# Nanobody design review: a Phycisphaerales anti-sigma factor antagonist

Target, the anti-sigma factor antagonist from Phycisphaerales: MAEANSGSLMVQHIGEAHVIEFMETNILDQIVIERIKEQMLGVIEKAGHPKILISFENVKHISSAMLGTLMAVNKAVKAAKGELRLCSIDKNLMEVFKLTRLDKVLKIHKNPQAALDPKFVGG

Starting nanobody, numbered sequentially: QVQLQESGGGLVMTGGSLRLSCAVSGRTSSVKAVAWFRQAPGKEREFVSGMRLGDEYTYSADSVKDRFTISRDKTKNTVYLQMNSLKPEDTAVYYCAAKVGPVFILDWAESNFDYWGQGTQVTVSS

Modelled complex:
């Protein structure tokens, strides 16, 4: 079931995993990005040992501010002894991750089926 | 406009297999997901299996997930439903449906689909 729909994000649960999906195709606006950051950090704080999957299925473009937000989220997840995974990053967006070396820092999967293995979703 | 045409239905014995096809035409680049639904006589239409076309994520109803496989041929704009180990309770009219907007991982309700095919009958005999 969906837990929250805050205009920019859809957050759902699959097992112990929180699956975060974007409603917007272009994530460029600083005010929107700050709201996204607050929402993601809020999910992490409530979860205890957060298992977070972020899907980029609907996303074509992100700004450097959003890349910074992903790093802050990754740091918060690690501090909470959780795990962050990303998925569904299209070819053009993947080039941005490679140029910034985020593909070496973040765990990126093809799609939710690949990302939501039994160890991640729990049991 | 998007048009969908199902084919491949028919009569098959219990334990047999069929492959349904959903040919997608028209403004195919706008289609973000294709799903199969089915309706048995006297019952509500129910979700069977679906695919997001961008990342090829698939999701299937629990009742069929170990027997049915959804797949795609990008060159033919065609989505398939491979149905194995068929049972009499699989007897239904099978519909394909397309969605042109965003598809979330657990959002396969029929009300979210924009275009529908006419359906193809699958009958599984004892």
């Amino acid at each position: 079931m969906a837990e929250a729909n805050s205009g920019s994000l859809m957050v759902q649960h699959i097992g112990e995993a929180h699956v975060i999906e974007f409603m917007e195709t272009n994530i460029l606006d600083q005010i929107v990005i700050e709201r996204i950051k607050e929402q993601m950090l809020g999910v992490i704080e409530k979860a205890g040992h957060p298992k977070i999957l972020i899907s980029f299925e609907n996303v074509k473009h992100i700004s450097s501010a959003m890349l910074g937000t992903l790093m802050a989220v990754n740091k918060a997840v690690k501090a909470a002894k959780g795990e962050l995974r990303l998925c569904s990053i299209d070819k053009n967006l993947m080039e941005v991750f490679k140029l910034t070396r985020l593909d070496k820092v973040l765990k990126i999967h093809k799609n939710p089926q690949a990302a939501l293995d039994p160890k991640f979703v729990g049991g | 406009q998007v048009q969908l045409q199902e084919s491949g239905g028919g009569l098959v014995m219990t334990g047999g297999s069929l492959r349904l096809s959903c040919a997608v035409s028209g403004r195919t680049s706008s289609v973000k997901a294709v799903a199969w639904f089915r309706q048995a006589p006297g019952k509500e239409r129910e979700f069977v299996s679906g695919m997001r076309l961008g990342d090829e994520y698939t999701y299937s109803a629990d009742s069929v997930k170990d027997r049915f496989t959804i797949s795609r041929d990008k060159t033919k704009n065609t989505v398939y439903l491979q149905m194995n180990s068929l049972k009499p309770e699989d007897t239904a009219v099978y519909y394909c449906a397309a969605k042109v907007g965003p598809v979330f991982i657990l959002d396969w309700a029929e009300s979210n689909f924009d275009y529908w095919g006419q359906g193809t009958q699958v009958t599984v005999s004892s």

All structures and mutation effects here are computed predictions, not measurements.

## 1. Positions 105 and 106

The first variant changes the binder's isoleucine 105 to leucine and leucine 106 to valine, both in CDR3. Ile105 packs against target Ile14, Val19, Glu21 and Pro112, with a backbone hydrogen bond to Glu21; Leu106 touches target Gln12 and Ile14. Think of the pair as a large downgrade to predicted binding. No reliable pose emerges. Both mutations stay hydrophobic, so side-chain shape may matter here.

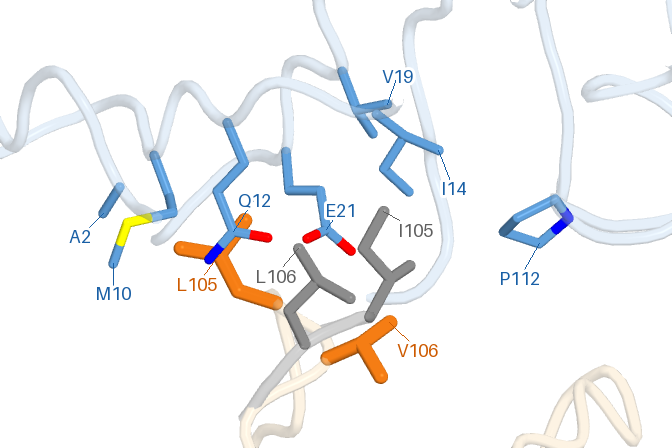
Leu105 and Val106 overlaid on the incumbent's pose near target Ile14, Val19 and Glu21, with old side chains gray, new ones orange and target residues blue. Only one of the repeated predictions is pictured each time, with dashes for its possible hydrogen bonds; the text follows the consensus of the predictions, so the two can differ.

## 2. Positions 55 and 102

Aspartate 55 to glutamate in CDR2 accompanies proline 102 to isoleucine in CDR3. Asp55 hydrogen-bonds to target Ser88 and Asn111, near the like-charged target Glu57; Pro102 rests on target Asn58. This variant is thought to leave the binder far less able to bind. Its placement is uncertain; a longer acid might worsen the repulsion.

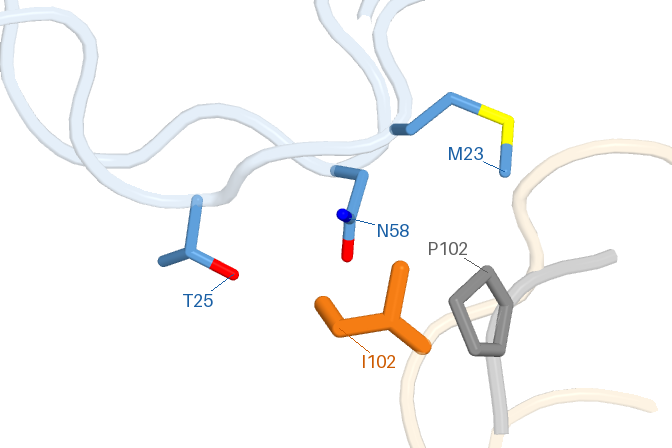
Ile102 overlaid on the incumbent's pose near target Met23 and Asn58.

## 3. Positions 57 and 105

Tyrosine 57 to leucine replaces a CDR2 ring lying on target Pro112 and Gln113, while isoleucine 105 to glutamate alters the contact with target Val19 and Glu21. Benchmarked against the incumbent, the variant ranks far lower for predicted binding. It has no dependable pose. Putting an acid among hydrophobic groups and beside another acid is plausibly costly.

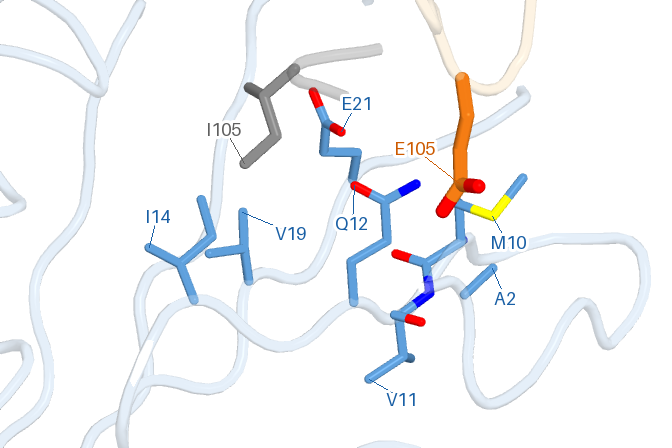
Glu105 overlaid on the incumbent's pose near target Val19 and Glu21.

## 4. Positions 105 and 106

Isoleucine 105 to phenylalanine and leucine 106 to asparagine change two residues touching target Ile14. Think of this as a major downgrade to modelled binding. The docking is unresolved; the ring may be too bulky, but neither mutation is tested alone.

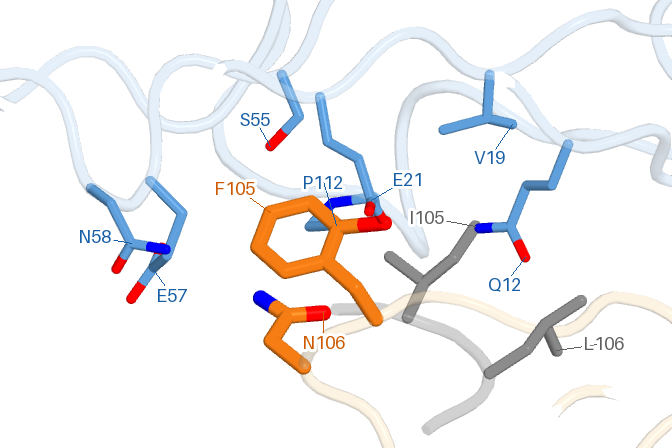
Phe105 and Asn106 with target Gln12, Val19 and Glu21.

## 5. Positions 58, 102, 105 and 106

The mutations are threonine 58 to glutamine, proline 102 to tyrosine, isoleucine 105 to arginine and leucine 106 to histidine. Thr58, in CDR2, hydrogen-bonds to target Gln113; the others pack on target Asn58 and the strands around Ile14. The variant is expected to leave the binder much less able to bind. No convincing complex forms, perhaps because polar groups replace hydrophobic packing.

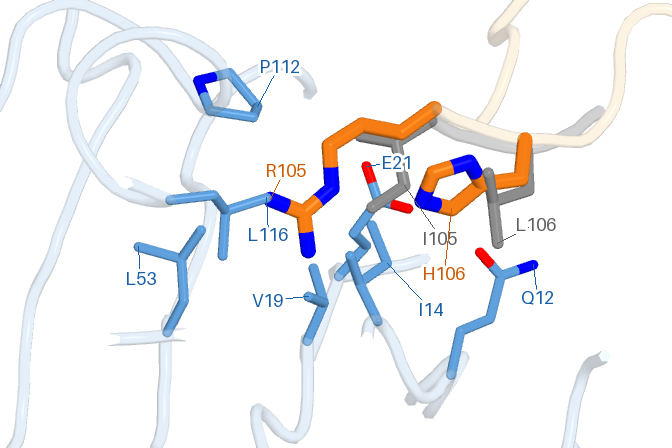
Arg105 and His106 overlaid on the incumbent's pose near target Ile14 and Val19.

## 6. Positions 99, 100, 102 and 106

CDR3 receives lysine 99 to arginine, valine 100 to threonine, proline 102 to arginine and leucine 106 to glycine. Lys99 and Val100 make no stable contact, Pro102 touches target Asn58, and Leu106 touches target Gln12 and Ile14. Benchmarked against the incumbent, this variant ranks higher for predicted binding, and all four mutations carry forward.

Arg102 keeps the Asn58 contact, forms a salt bridge with target Glu57 and hydrogen-bonds to the target's Phe22 backbone. Arg99, Thr100 and Gly106 have no lasting contacts. Ile105 gains a backbone hydrogen bond to target Gln12 but loses packing on Ile14 and Val19, and Asp55 no longer sits close to target Glu57. Charge complementarity is a likely contributor, although Arg102 is not tested alone.

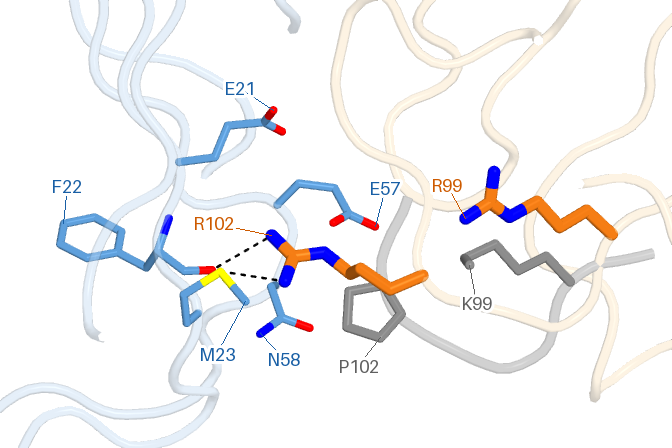
Arg102 and Arg99 with target Phe22, Glu57 and Asn58.

## 7. Positions 57 and 106

Tyrosine 57 to tryptophan enlarges the ring on target Pro112 and Gln113, and glycine 106 to asparagine adds a side chain where there is no steady contact. Think of this as a large upgrade to predicted binding; it becomes the incumbent.

Trp57 additionally reaches target Ile14 and Leu116. Asn106 packs on target Gln12 and Ile14, makes a backbone hydrogen bond to Gln12 and bonds to the His13 backbone. The binder's Tyr59 now touches target Ile14, and Thr58 adds a backbone bond to target Gln113, while Asp55 loses its bonds to Ser88 and Asn111. Broader hydrophobic cover and new strand hydrogen bonds may both help. Asn106 also appears in variant 4, so its value may depend on its neighbors.

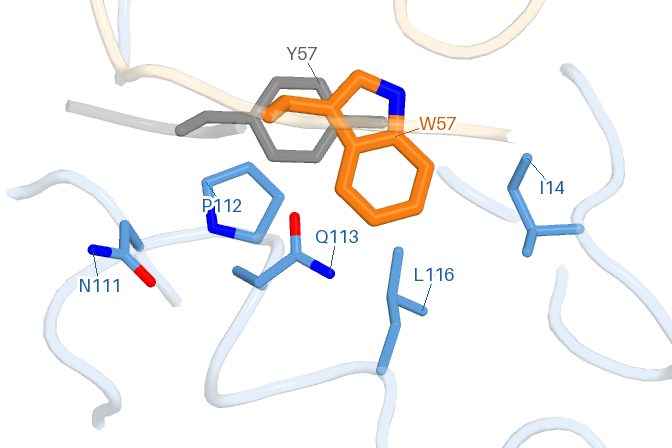
Trp57 with target Ile14, Pro112, Gln113 and Leu116.

## 8. Positions 52 and 104

Arginine 52 to lysine alters CDR2's salt bridge with target Glu21, and phenylalanine 104 to methionine replaces a CDR3 ring on target Met10, Glu21 and Met23. The variant is thought to leave the binder far less able to bind. The pose is uncertain, suggesting that preserving charge and hydrophobicity is not enough.

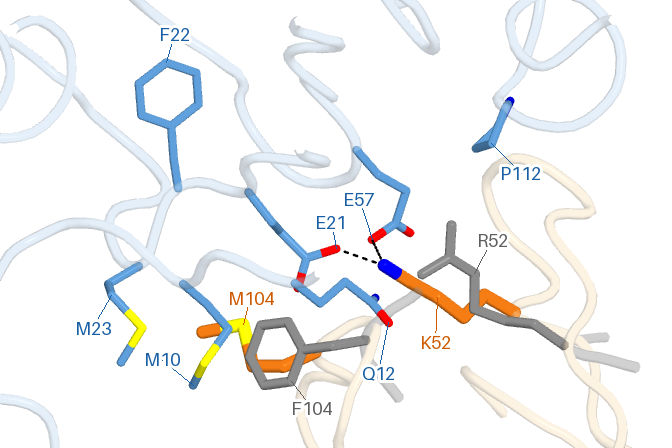
Met104 and Lys52 with target Met10, Glu21 and Met23.

## 9. Positions 104 and 107

Phenylalanine 104 to arginine replaces that same ring, and aspartate 107 to glutamate lengthens a CDR3 residue grazing target Gln12. Benchmarked against the incumbent, the variant ranks far lower for predicted binding. Arg104 still touches target Glu21 and Met23 but misses Met10, and Glu107 makes no stable contact. Asp55 recovers its bonds, but Arg52 loses its salt bridge and Trp57 leaves target Ile14 and Leu116. The ring may help seat both loops.

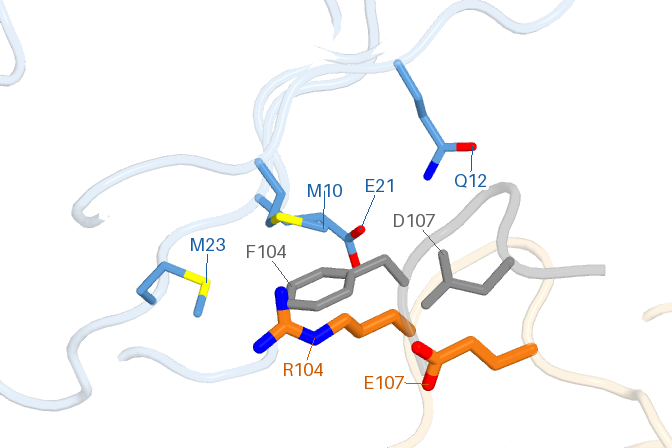
Arg104 and Glu107 with target Met10, Gln12, Glu21 and Met23.

## 10. Positions 52, 58, 59 and 104

This variant combines arginine 52 to tryptophan, threonine 58 to serine, tyrosine 59 to isoleucine and phenylalanine 104 to tyrosine. The originals contact target Glu21, Gln113, Ile14 and the Met10/Met23 patch, respectively. Think of it as a steep downgrade to computed binding. No trustworthy pose results; losing the salt bridge is one possible cause.

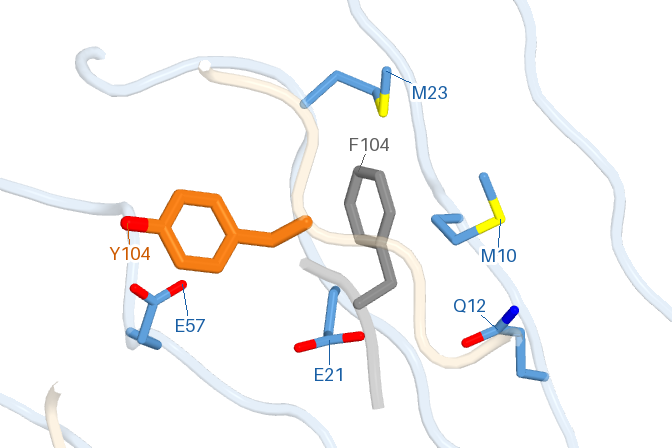
Tyr104 overlaid on the incumbent's pose near target Met10 and Met23.

## 11. Positions 52, 55, 58 and 106

Arginine 52 to serine, aspartate 55 to isoleucine, threonine 58 to serine and asparagine 106 to threonine come together. Asp55 only brushes the target; the others bond to target Glu21, Gln113 and Gln12/His13, respectively. The variant is expected to leave the binder much less able to bind. Docking is unreliable, possibly because shorter side chains cannot reach their polar partners.

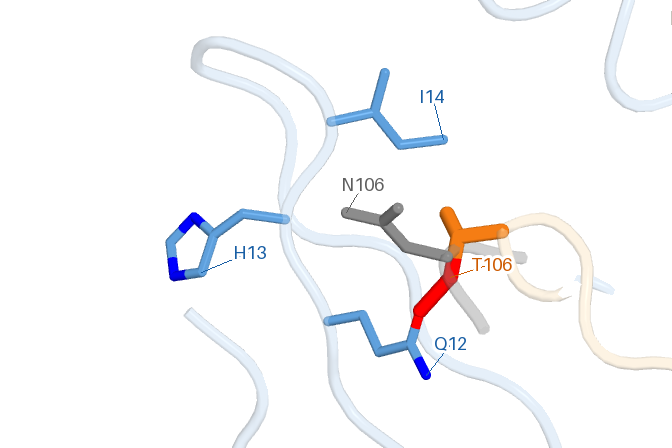
Thr106 with target Gln12, His13 and Ile14.

## 12. Positions 52, 57, 102 and 107

The mutations are arginine 52 to asparagine, tryptophan 57 to tyrosine, arginine 102 to glutamate and aspartate 107 to asparagine. The arginines pair with target Glu21 and Glu57, Trp57 spans target Ile14 and the helix, and Asp107 grazes target Gln12. Benchmarked against the incumbent, the variant ranks far lower for modelled binding. It finds no clear pose, plausibly because two positive charges vanish and an acid arrives at an acidic surface.

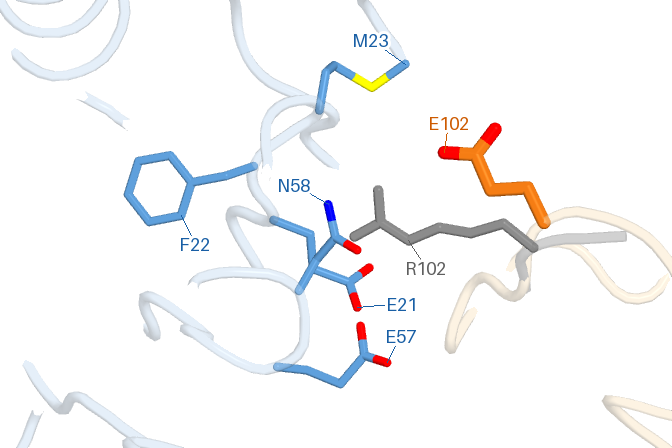
Glu102 overlaid on the incumbent's pose near target Glu21 and Glu57.

## 13. Positions 58 and 105

Threonine 58 to valine removes a hydroxyl beside target Gln113. Isoleucine 105 to lysine changes a residue now nestled among target Gln12, Ile14, Val19, Pro112 and Leu116. Think of the pair as a severe downgrade to predicted binding. The placement is unsettled; burying a charge and sacrificing a hydrogen bond could both contribute.

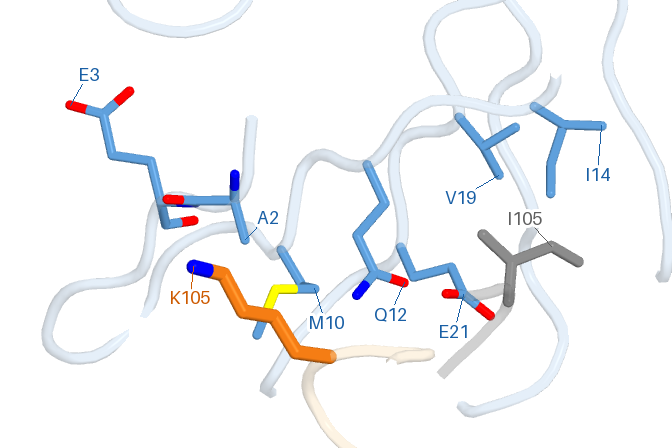
Lys105 overlaid on the incumbent's pose near target Ile14 and Val19.

## 14. Positions 57 and 102

Tryptophan 57 to tyrosine shrinks the ring on target Ile14 and Leu116, while arginine 102 to asparagine removes the charge facing target Glu57. The variant is thought to leave the binder far less able to bind. The nanobody docks differently, with Tyr57 on target Met10 and Asn102 on target Ile14. The replaced residues may jointly hold its orientation.

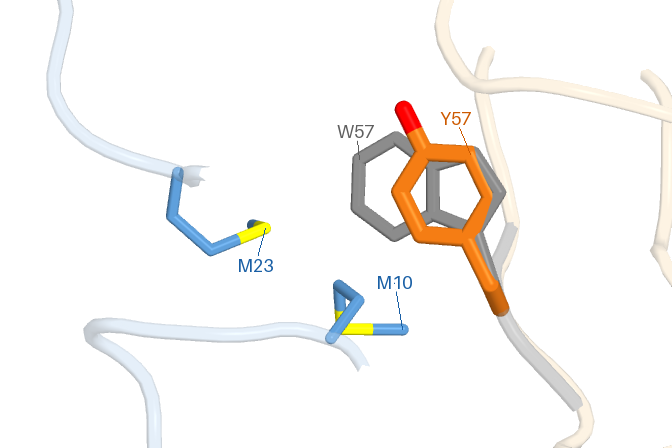
Tyr57 near target Met10 and Met23, with the incumbent overlaid on the new pose.

## 15. Positions 52 and 57

Arginine 52 to aspartate reverses the charge facing target Glu21, and tryptophan 57 to phenylalanine reduces the ring against the target's helix. Benchmarked against the incumbent, the variant ranks far lower for predicted binding. No credible pose appears; repulsion and reduced packing are both plausible causes.

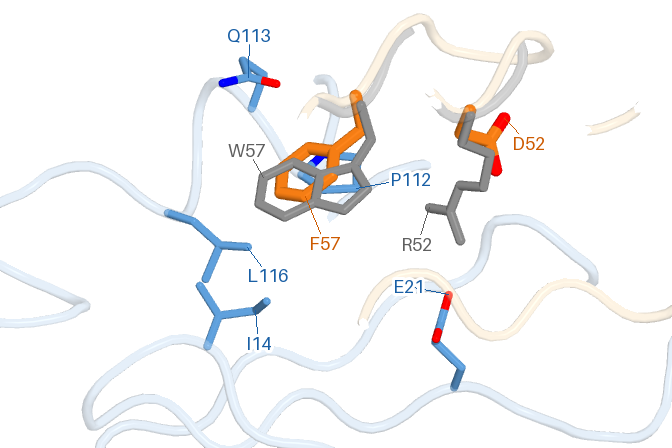
Phe57 and Asp52 overlaid on the incumbent's pose near target Glu21 and Pro112.

## 16. Positions 56, 105, 106 and 108

This variant combines glutamate 56 to aspartate, isoleucine 105 to leucine, asparagine 106 to phenylalanine and tryptophan 108 to phenylalanine. Glu56 skims target Gln113, Ile105 and Asn106 grip the strand around target Gln12, and Trp108 has no stable contact. Think of it as a large downgrade to modelled binding.

Leu105 keeps both backbone bonds but loses packing on target Gln12, Ile14 and Leu116. Phe106 touches only target Ile14, without hydrogen bonds, and Trp57 also leaves Ile14 and Leu116. Asp56 and Phe108 make little or no contact. The hydrophobic cluster appears to loosen, although Asp55 rebonds to target Ser88.

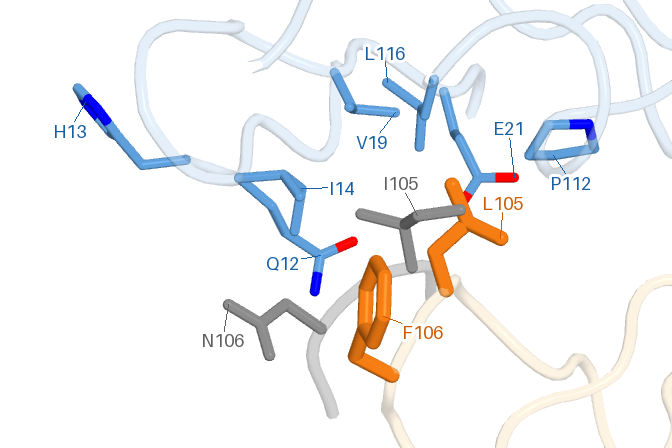
Leu105 and Phe106 with target Gln12, Ile14, Val19 and Leu116.

## 17. Positions 102 and 107

Arginine 102 to valine replaces the partner of target Phe22, Glu57 and Asn58, and aspartate 107 to threonine alters a marginal contact with target Gln12. The variant is expected to leave the binder much less able to bind. Its pose is undetermined; valine's inability to make arginine's polar bonds is a likely reason.

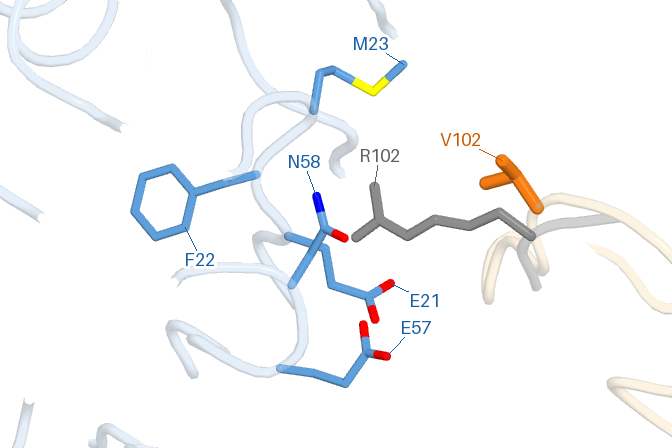
Val102 overlaid on the incumbent's pose near target Phe22, Glu57 and Asn58.

## The final design and what the target favors

Variant 7 is the best overall, with a confidently modelled interface and far better predicted binding than the start. It carries Trp57, Arg99, Thr100, Arg102 and Asn106.

Final sequence: QVQLQESGGGLVMTGGSLRLSCAVSGRTSSVKAVAWFRQAPGKEREFVSGMRLGDEWTYSADSVKDRFTISRDKTKNTVYLQMNSLKPEDTAVYYCAARTGRVFINDWAESNFDYWGQGTQVTVSS

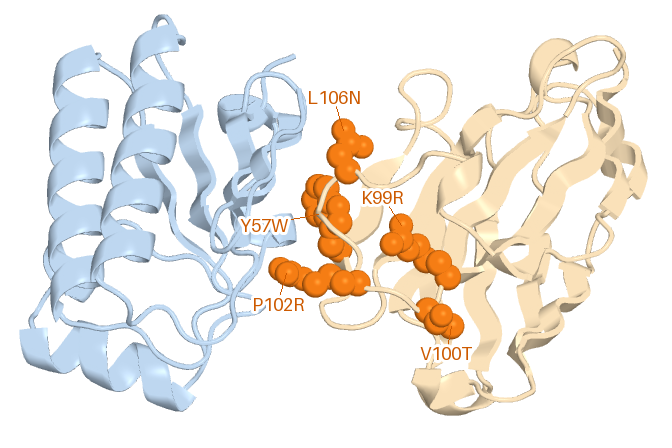
The final complex, with the target pale blue, the binder pale orange and side chains differing from the start as orange spheres.

Since every variant changes several residues, individual preferences are inferences. The predictions favor arginines at binder positions 52 and 102, opposite target Glu21 and Glu57. They favor Trp57, Tyr59 and the branched Ile105 over the hydrophobic patch of target Ile14, Val19, Pro112 and Leu116, with Phe104's ring on target Met10 and Met23. At the edges, they favor small hydrogen-bonding residues: Thr58 for target Gln113, and Asn106 for target Gln12 and His13.

They argue against acids facing the target's glutamates, charges at 104 or 105, and smaller side chains at 57. Even conservative replacements deserve caution: every variant altering Arg52, Phe104 or Ile105 is predicted to bind far worse.